Biochemist: The target is a cupin domain-containing protein from Phenylobacterium, possibly just one domain of it, and the binder is an antibody Fv.

Target sequence: MAHLAVKNVSTLNLASLAQELSGAWGRSVLGDVGGVKLKLFRTDGQGLDPEVHEDWAEALLMVEGDLTLVLDGEDVRLSAGDLQLIPAGCVHAIRPGAKAAFLLFDPEP

Starting Fv: VH: EVQLEESGPELVKPGASVKISCKASGYDVTRAVVNWLRQKPGQGLEWIGWVRRKHNYSNEKFKDKATLTADTSSSIVYMHLSSLTSDDNAVYFCTRKHRYSNLAYWGEGTLLTVSS VL: DILMTQTPLSLPVSLGDQASISCRSSQSEEQGFRKPDYEWYLQKPGQSPTLLIYKNKPNGSGVPDRFSGSGSGTDFTLKISRVEAEDLGVYYCFQSYQMRLTFGAGTKLEVK

Predicted structure:
């Protein structure tokens, strides 16, 4: 009789976890899948100044609320459930004023 | 070897503007993040801002002083400094980011002297 | 605004001495969206600065093993195990956070 069970896998509720984060870019690293980190973030109005990553892409999955991503100089309004890819070499920013949480996928620890 | 060539020394009058250039031999410097820094005589380093292609970002202290641009057709990065005073006397460096190194390559610096 | 507090500002040594330079950031790794990068630069007289230490390690094979970095959080240290004449100059600690750059005031390493 097999005791095969998924003992080391827990189900995470992203919205519940996000409520435990600081609104000042509180973060939690939830896992690593093939070198891609899964990071949960929360903001209560802080934006992100422009940045660019020449060697890697990232993805942003909205969990809660709305925010405006500036992607290569163009505003993209994102809401819960939206998934946005950010290609390598693409300058991106987040406008201030959002109350939101999202899951970030990238290789950076 | 990557080398950044800055424009030569500048002697200007108060109230004038100047445009300092930065380019590299053999590759398009506008494809990378280029930072501009200054160093006043006998003092440390101050960050002015960065530029990459059509994007730029400046230290708040310099937002009304410096305008950073790139001309992708000529592969040159520029810094335009306006309303110059003796407080702007400094050596101005361009630096290029490479992978994870923020200031991997440096120009030799451009001496700016604002005379009375 | 982020401050990088560097001590000492002047460090007179005899050649062969060990030297130690400290740097403190007003911003911790626990805050913000990204983790800061910390670097050390050496500026020799009449020259542009050059990268010495990246993430507490010498930057490539051109940096002698006598240079080492250590520290975490907000407190960082550069050490030189045996100072040589070619090591003289001004050392800057440096932080990059979301592509915003901040330097310490510098430490002049000079012979007594």

What does the site look like?

Structural biologist: It combines strands bearing hydrophobic residues, including W25, F41, F102 and L104, with acidic loops around D49 to D55, D72 and E108. Numbering is sequential along each chain. Binder residues are marked HC for heavy chain or LC for light chain, and unmarked residues are the target's. Every structure and binding outcome here is a computed prediction, not a measurement.

Biochemist: Trial 1 is LC G60->N. Assess whether it damages predicted binding.

Structural biologist: It doesn't; predicted binding is stable. Neither residue makes a lasting target contact from this spot in CDR-L2. The starting design remains the running best.

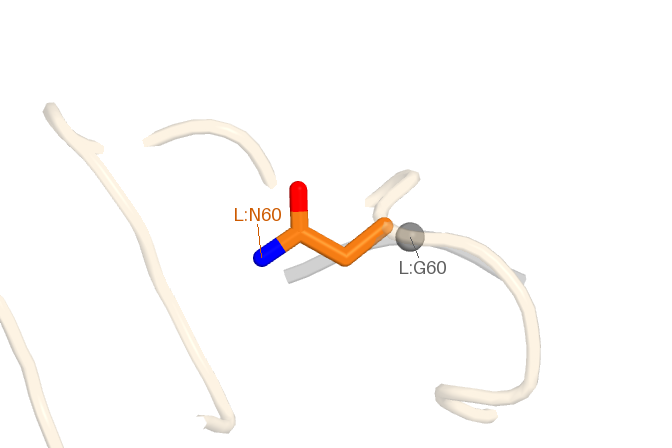
LC G60->N, with no target residue near enough to draw; close-ups show old side chains in gray, new ones in orange and target residues in blue. Only one of the repeated predictions is pictured each time, with dashes for its possible hydrogen bonds; some don't hold up in repeat predictions, and the text doesn't count them.

Biochemist: Is the HC R52->K + LC R34->Y variant a stronger binder?

Structural biologist: No, it's predicted to bind about as well, and isn't kept. In CDR-H2, lysine preserves the arginine's salt bridge to E54 and hydrogen bond to the G89 backbone, though HC K54 loses its bridge to D72. In CDR-L1, tyrosine gives up salt bridges to E51, E58, D106 and E108 but hydrogen-bonds to H53 and E58, which may compensate.

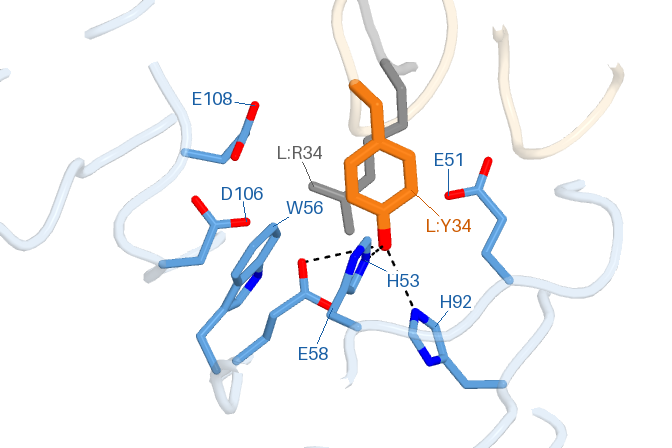
LC R34->Y among target residues including E51, H53, E58, D106 and E108.

Biochemist: Tell me whether LC F33->T leaves the binder better or worse than the running best.

Structural biologist: Worse, by prediction, so it's dropped. The phenylalanine in CDR-L1 nestles against W25, F41, L48, F102 and L104. Threonine reaches only W25 and F41, and is probably too small and polar to fill this hydrophobic pocket.

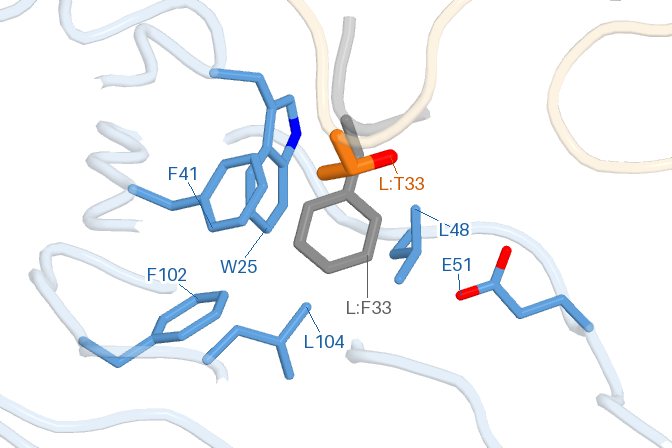
LC F33->T with target W25, F41, L48, F102 and L104.

Biochemist: True or false: HC H55->F + LC M99->Q would cost the binder some binding.

Structural biologist: True, predicted binding is lost, and the pair is discarded. In CDR-H2, phenylalanine still lies against D72 and V91 but lacks the histidine's hydrogen bond to D72. In CDR-L3, glutamine keeps the methionine's contact with E51 but loses V52. Salt bridges to E54 and D72 also disappear. This trial can't separate the two mutations' effects.

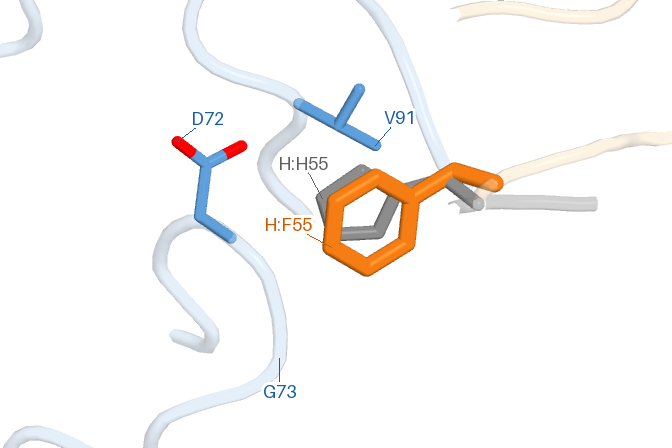
HC H55->F beside target D72, G73 and V91.

Biochemist: Assess whether HC R52->F + LC R34->W damages binding.

Structural biologist: It does; predicted binding suffers badly, and we keep the starting design. Two arginines that paired with target carboxylates become bulky, uncharged rings. No reliable bound arrangement emerges, so there are no new contacts to tell us which mutation is responsible.

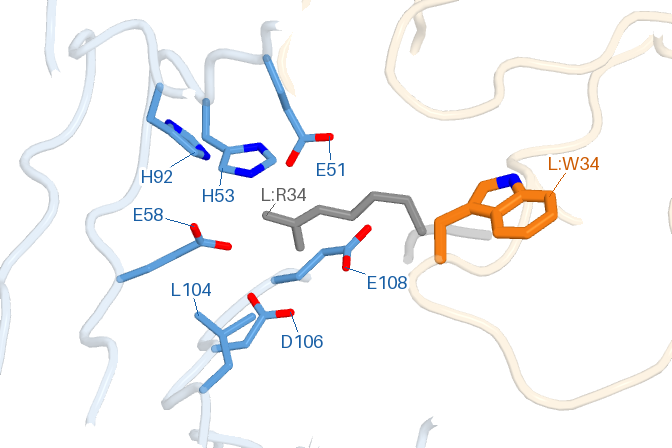
LC R34->W with target residues including E51, H53, E58, D106 and E108.

Biochemist: Is the LC Q98->N variant a stronger binder?

Structural biologist: Yes, it's predicted to be stronger and becomes the running best. The glutamine in CDR-L3 only grazes L48 and P50. Asparagine rests against L48 and D49 and hydrogen-bonds to E51 and the D49 backbone. Being one carbon shorter seems to put its amide where the loop can use it.

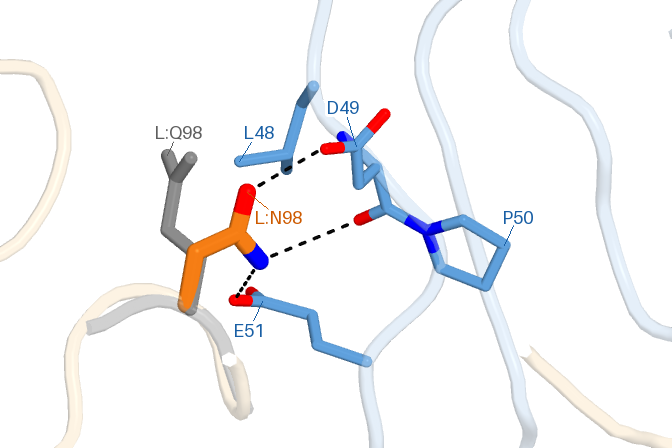
LC Q98->N beside target L48, D49, P50 and E51.

Biochemist: Does LC R34->Y + LC N98->Y leave binding better or worse than the running best?

Structural biologist: Far worse in the prediction, so it's rejected. The mutations remove the arginine's salt bridges and the asparagine's hydrogen-bonding amide, and the complex can't be modelled with confidence. LC Y34 was tolerated in trial 2, which casts suspicion on LC Y98 or the combination.

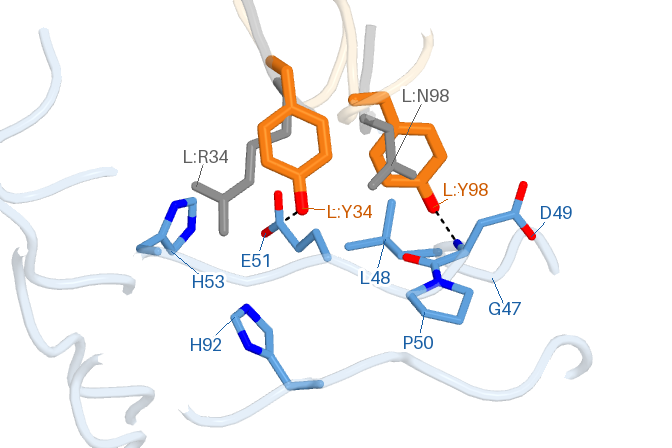
LC R34->Y + LC N98->Y with target residues including L48, D49, E51 and H53.

Biochemist: True or false: HC S101->R would sacrifice some binding.

Structural biologist: False; predicted binding is retained, and the running best stands. Neither side chain at this CDR-H3 position holds on to the target, so the added charge has no acidic partner.

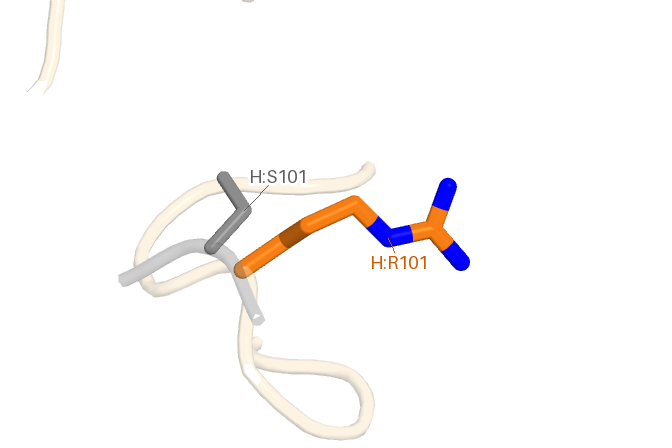
HC S101->R, with no target residue close enough to show.

Biochemist: Assess whether HC R52->F alone damages binding.

Structural biologist: It doesn't; predicted binding improves, giving a new running best. Phenylalanine forfeits the E54 salt bridge and G89 hydrogen bond but still packs against V52 and G89, while HC V33 now touches E54 and hydrogen-bonds to it through its backbone. A ring may suit this small nonpolar surface better than a flexible charged chain. That points to LC R34->W in trial 5, although the background differs.

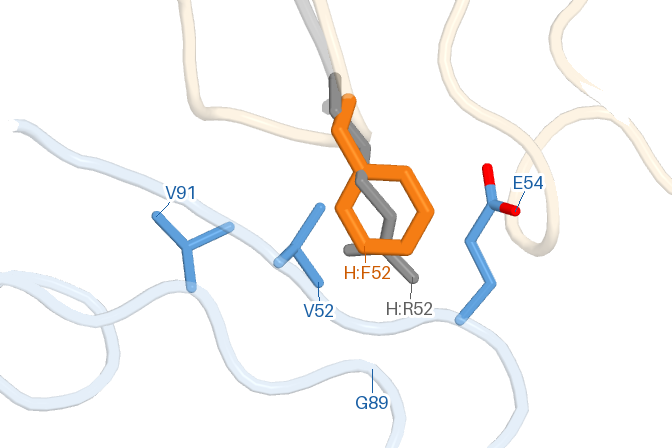
HC R52->F with target V52, E54, G89 and V91.

Biochemist: Is the LC N98->F variant a stronger binder?

Structural biologist: No, it's predicted to be weaker, so asparagine stays. The ring touches L48 and E51 but can't reproduce the hydrogen bonds to E51 and the D49 backbone. Taken with the glutamine and tyrosine results, this suggests the position favors a short polar side chain.

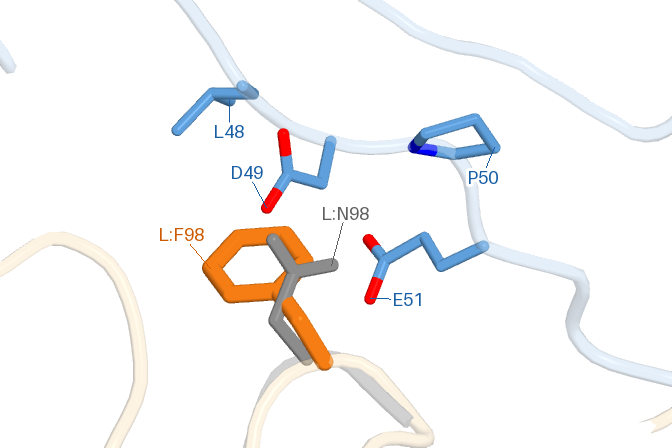
LC N98->F next to target L48, D49, P50 and E51.

Biochemist: Tell me whether LC Q31->R + LC K35->D leaves binding better or worse.

Structural biologist: Better, as modelled, and this becomes the running best. In CDR-L1, the glutamine merely brushed W25 to R27, whereas arginine lies against W25 and Q46 and hydrogen-bonds to the G47 backbone. The lysine touched P109; aspartate instead forms a salt bridge with R27. The backbones of LC G32 and LC F33 gain hydrogen bonds to W25 and K39, while LC R34 loses its bonds to E51 and H53. The loop seems to settle more favorably, but neither mutation can be credited alone.

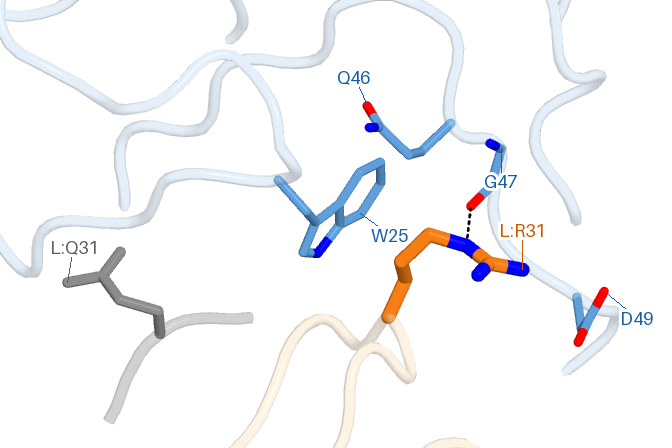
LC Q31->R, with the old binder laid onto the new pose, near target W25, Q46, G47 and D49.

Biochemist: True or false: HC R31->K would cost some binding.

Structural biologist: False; predicted binding holds, and the running best is unchanged. The arginine in CDR-H1 forms a salt bridge with D55, while lysine only skims E54. That bridge apparently contributes little.

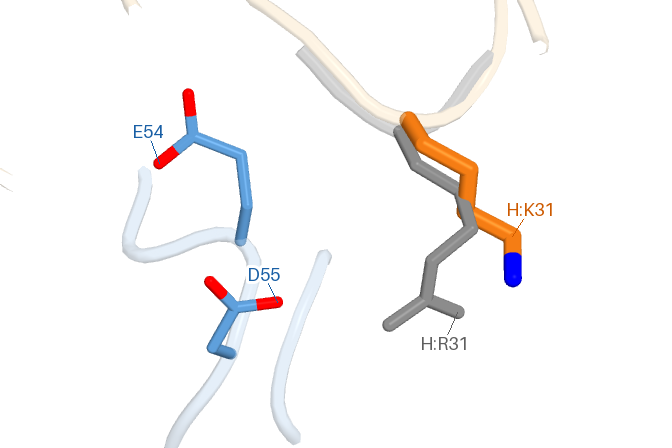
HC R31->K near target E54 and D55.

Biochemist: Assess whether HC W50->V damages binding.

Structural biologist: It does; predicted binding falls sharply, so tryptophan stays. Its broad ring in CDR-H2 packs against P50, whereas valine makes no stable target contact. HC Y57 also lets go of D49, and HC V33 loses its hydrogen bond to E54. A new bridge from HC R53 to D72 doesn't make up for it. The tryptophan probably supports the surrounding interface too.

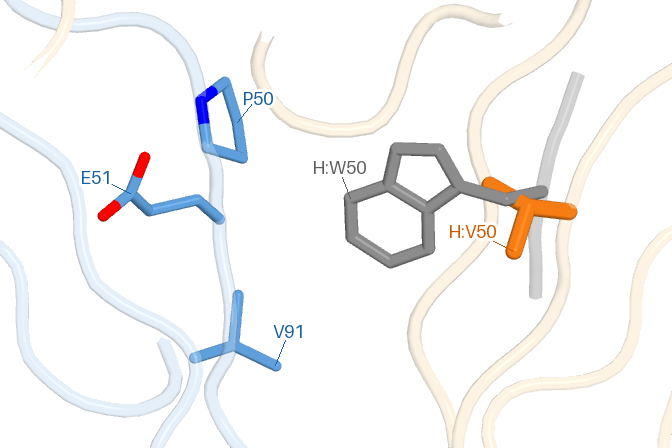
HC W50->V with target P50, E51 and V91.

Biochemist: Is HC S101->R a stronger binder on the present background?

Structural biologist: No, it's again predicted to bind about as well, and isn't adopted. Serine and arginine both still lack a consistent target contact.

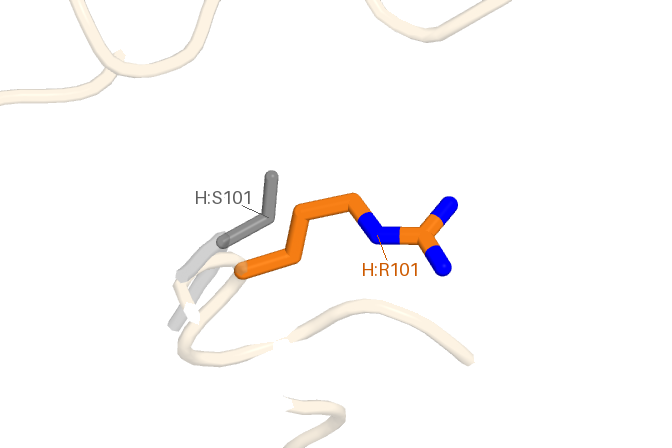
HC S101->R, with no target residue within drawing range.

Biochemist: Does HC Y100->A leave binding better or worse than the running best?

Structural biologist: Neither; predicted binding looks about equal, so we keep tyrosine. From CDR-H3 it touches P109 and hydrogen-bonds to its backbone, and alanine does neither. P109 ends the target sequence, and contacts with a potentially mobile terminus may be worth little.

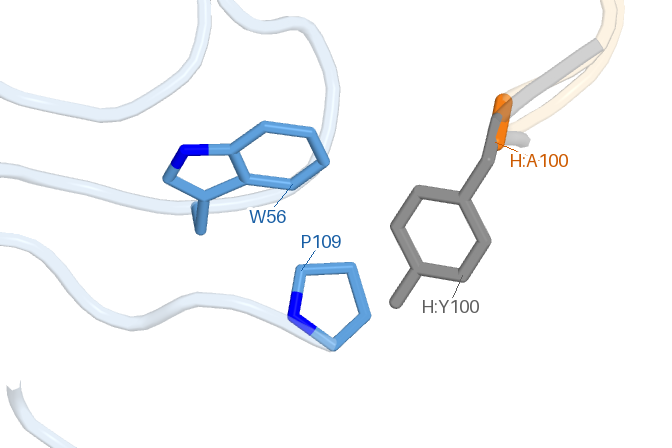
HC Y100->A near target W56 and P109.

Biochemist: True or false: HC H55->F alone would cost some binding.

Structural biologist: False; predicted binding is retained, with no change of running best. Phenylalanine loses the hydrogen bond to D72 but keeps the packing against D72 and V91, and HC R99 gains a bridge to D55. Either ring seems adequate. This makes LC M99->Q the likelier problem in trial 4, though that was an earlier background.

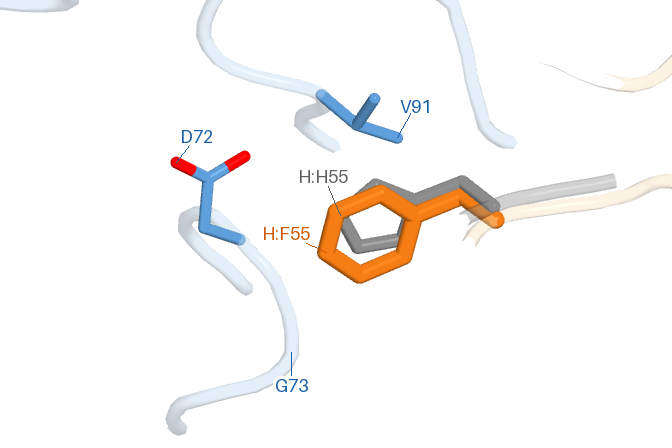
HC H55->F alongside target D72, G73 and V91.

Biochemist: Assess whether LC M99->I + LC R100->Y damages binding.

Structural biologist: It does; predicted binding suffers greatly, and both are discarded. In CDR-L3, isoleucine touches D49 in place of the methionine's E51 and V52. Tyrosine loses the arginine's salt bridge to D49 and finds no steady substitute, and LC N98 loses its hydrogen bond to E51. The grip on this acidic loop appears to loosen, but I can't apportion the blame.

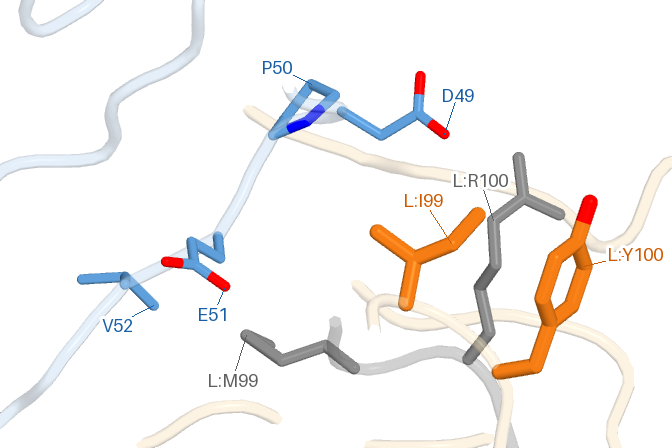
LC M99->I + LC R100->Y with target D49, P50, E51 and V52.

Biochemist: Is the LC R34->F variant a stronger binder?

Structural biologist: No, it's predicted to be much weaker, so arginine stays. Despite the nearby positive charge of K39, arginine bridges to D106 and packs against W56 and E108. Phenylalanine lies against L48 and E51 instead. The pose shifts, HC K97 loses its bridge to E54, and LC R31 loses its packing on W25 and Q46. This acidic region probably needs a polar partner, which tyrosine's hydroxyl could still supply in trial 2.

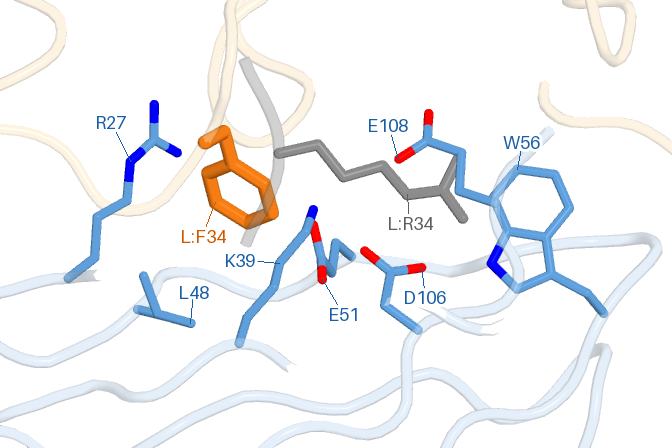
LC R34->F among target residues including K39, L48, E51, W56, D106 and E108.

Biochemist: Which design is best overall?

Structural biologist: The one from trial 11, carrying HC R52->F + LC Q31->R + LC K35->D + LC Q98->N. It is predicted to bind far better than the start, with a confidently modelled interface.

Final Fv: VH: EVQLEESGPELVKPGASVKISCKASGYDVTRAVVNWLRQKPGQGLEWIGWVFRKHNYSNEKFKDKATLTADTSSSIVYMHLSSLTSDDNAVYFCTRKHRYSNLAYWGEGTLLTVSS VL: DILMTQTPLSLPVSLGDQASISCRSSQSEERGFRDPDYEWYLQKPGQSPTLLIYKNKPNGSGVPDRFSGSGSGTDFTLKISRVEAEDLGVYYCFQSYNMRLTFGAGTKLEVK

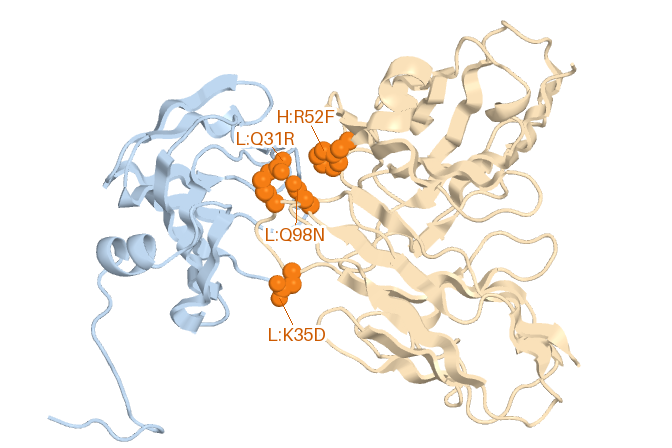
The whole final complex, with the target in pale blue, the binder in pale orange and side chains that differ from the start as orange spheres.

Biochemist: So what does this target want from a binder?

Structural biologist: The predictions favor aromatic side chains on its nonpolar surfaces: LC F33 in the pocket around W25 and F41, HC W50 against P50, and HC F52 against V52 and G89. They favor well-placed polar groups at the acidic loops, with LC R34 reaching D106 and the short amide of LC N98 bonding to D49 and E51. Two pairs are supported without a verdict on each member: LC R31 with LC D35, facing W25 and R27, and LC M99 with LC R100, holding the D49 to V52 loop.

HC positions 31, 55, 100 and 101 and LC position 60 tolerate the substitutions tried, and extra positive charge brings no predicted gain without a partner. The predictions argue against shrinking LC F33 or HC W50, putting a bulky ring at LC position 98, or leaving a purely nonpolar side chain at LC position 34.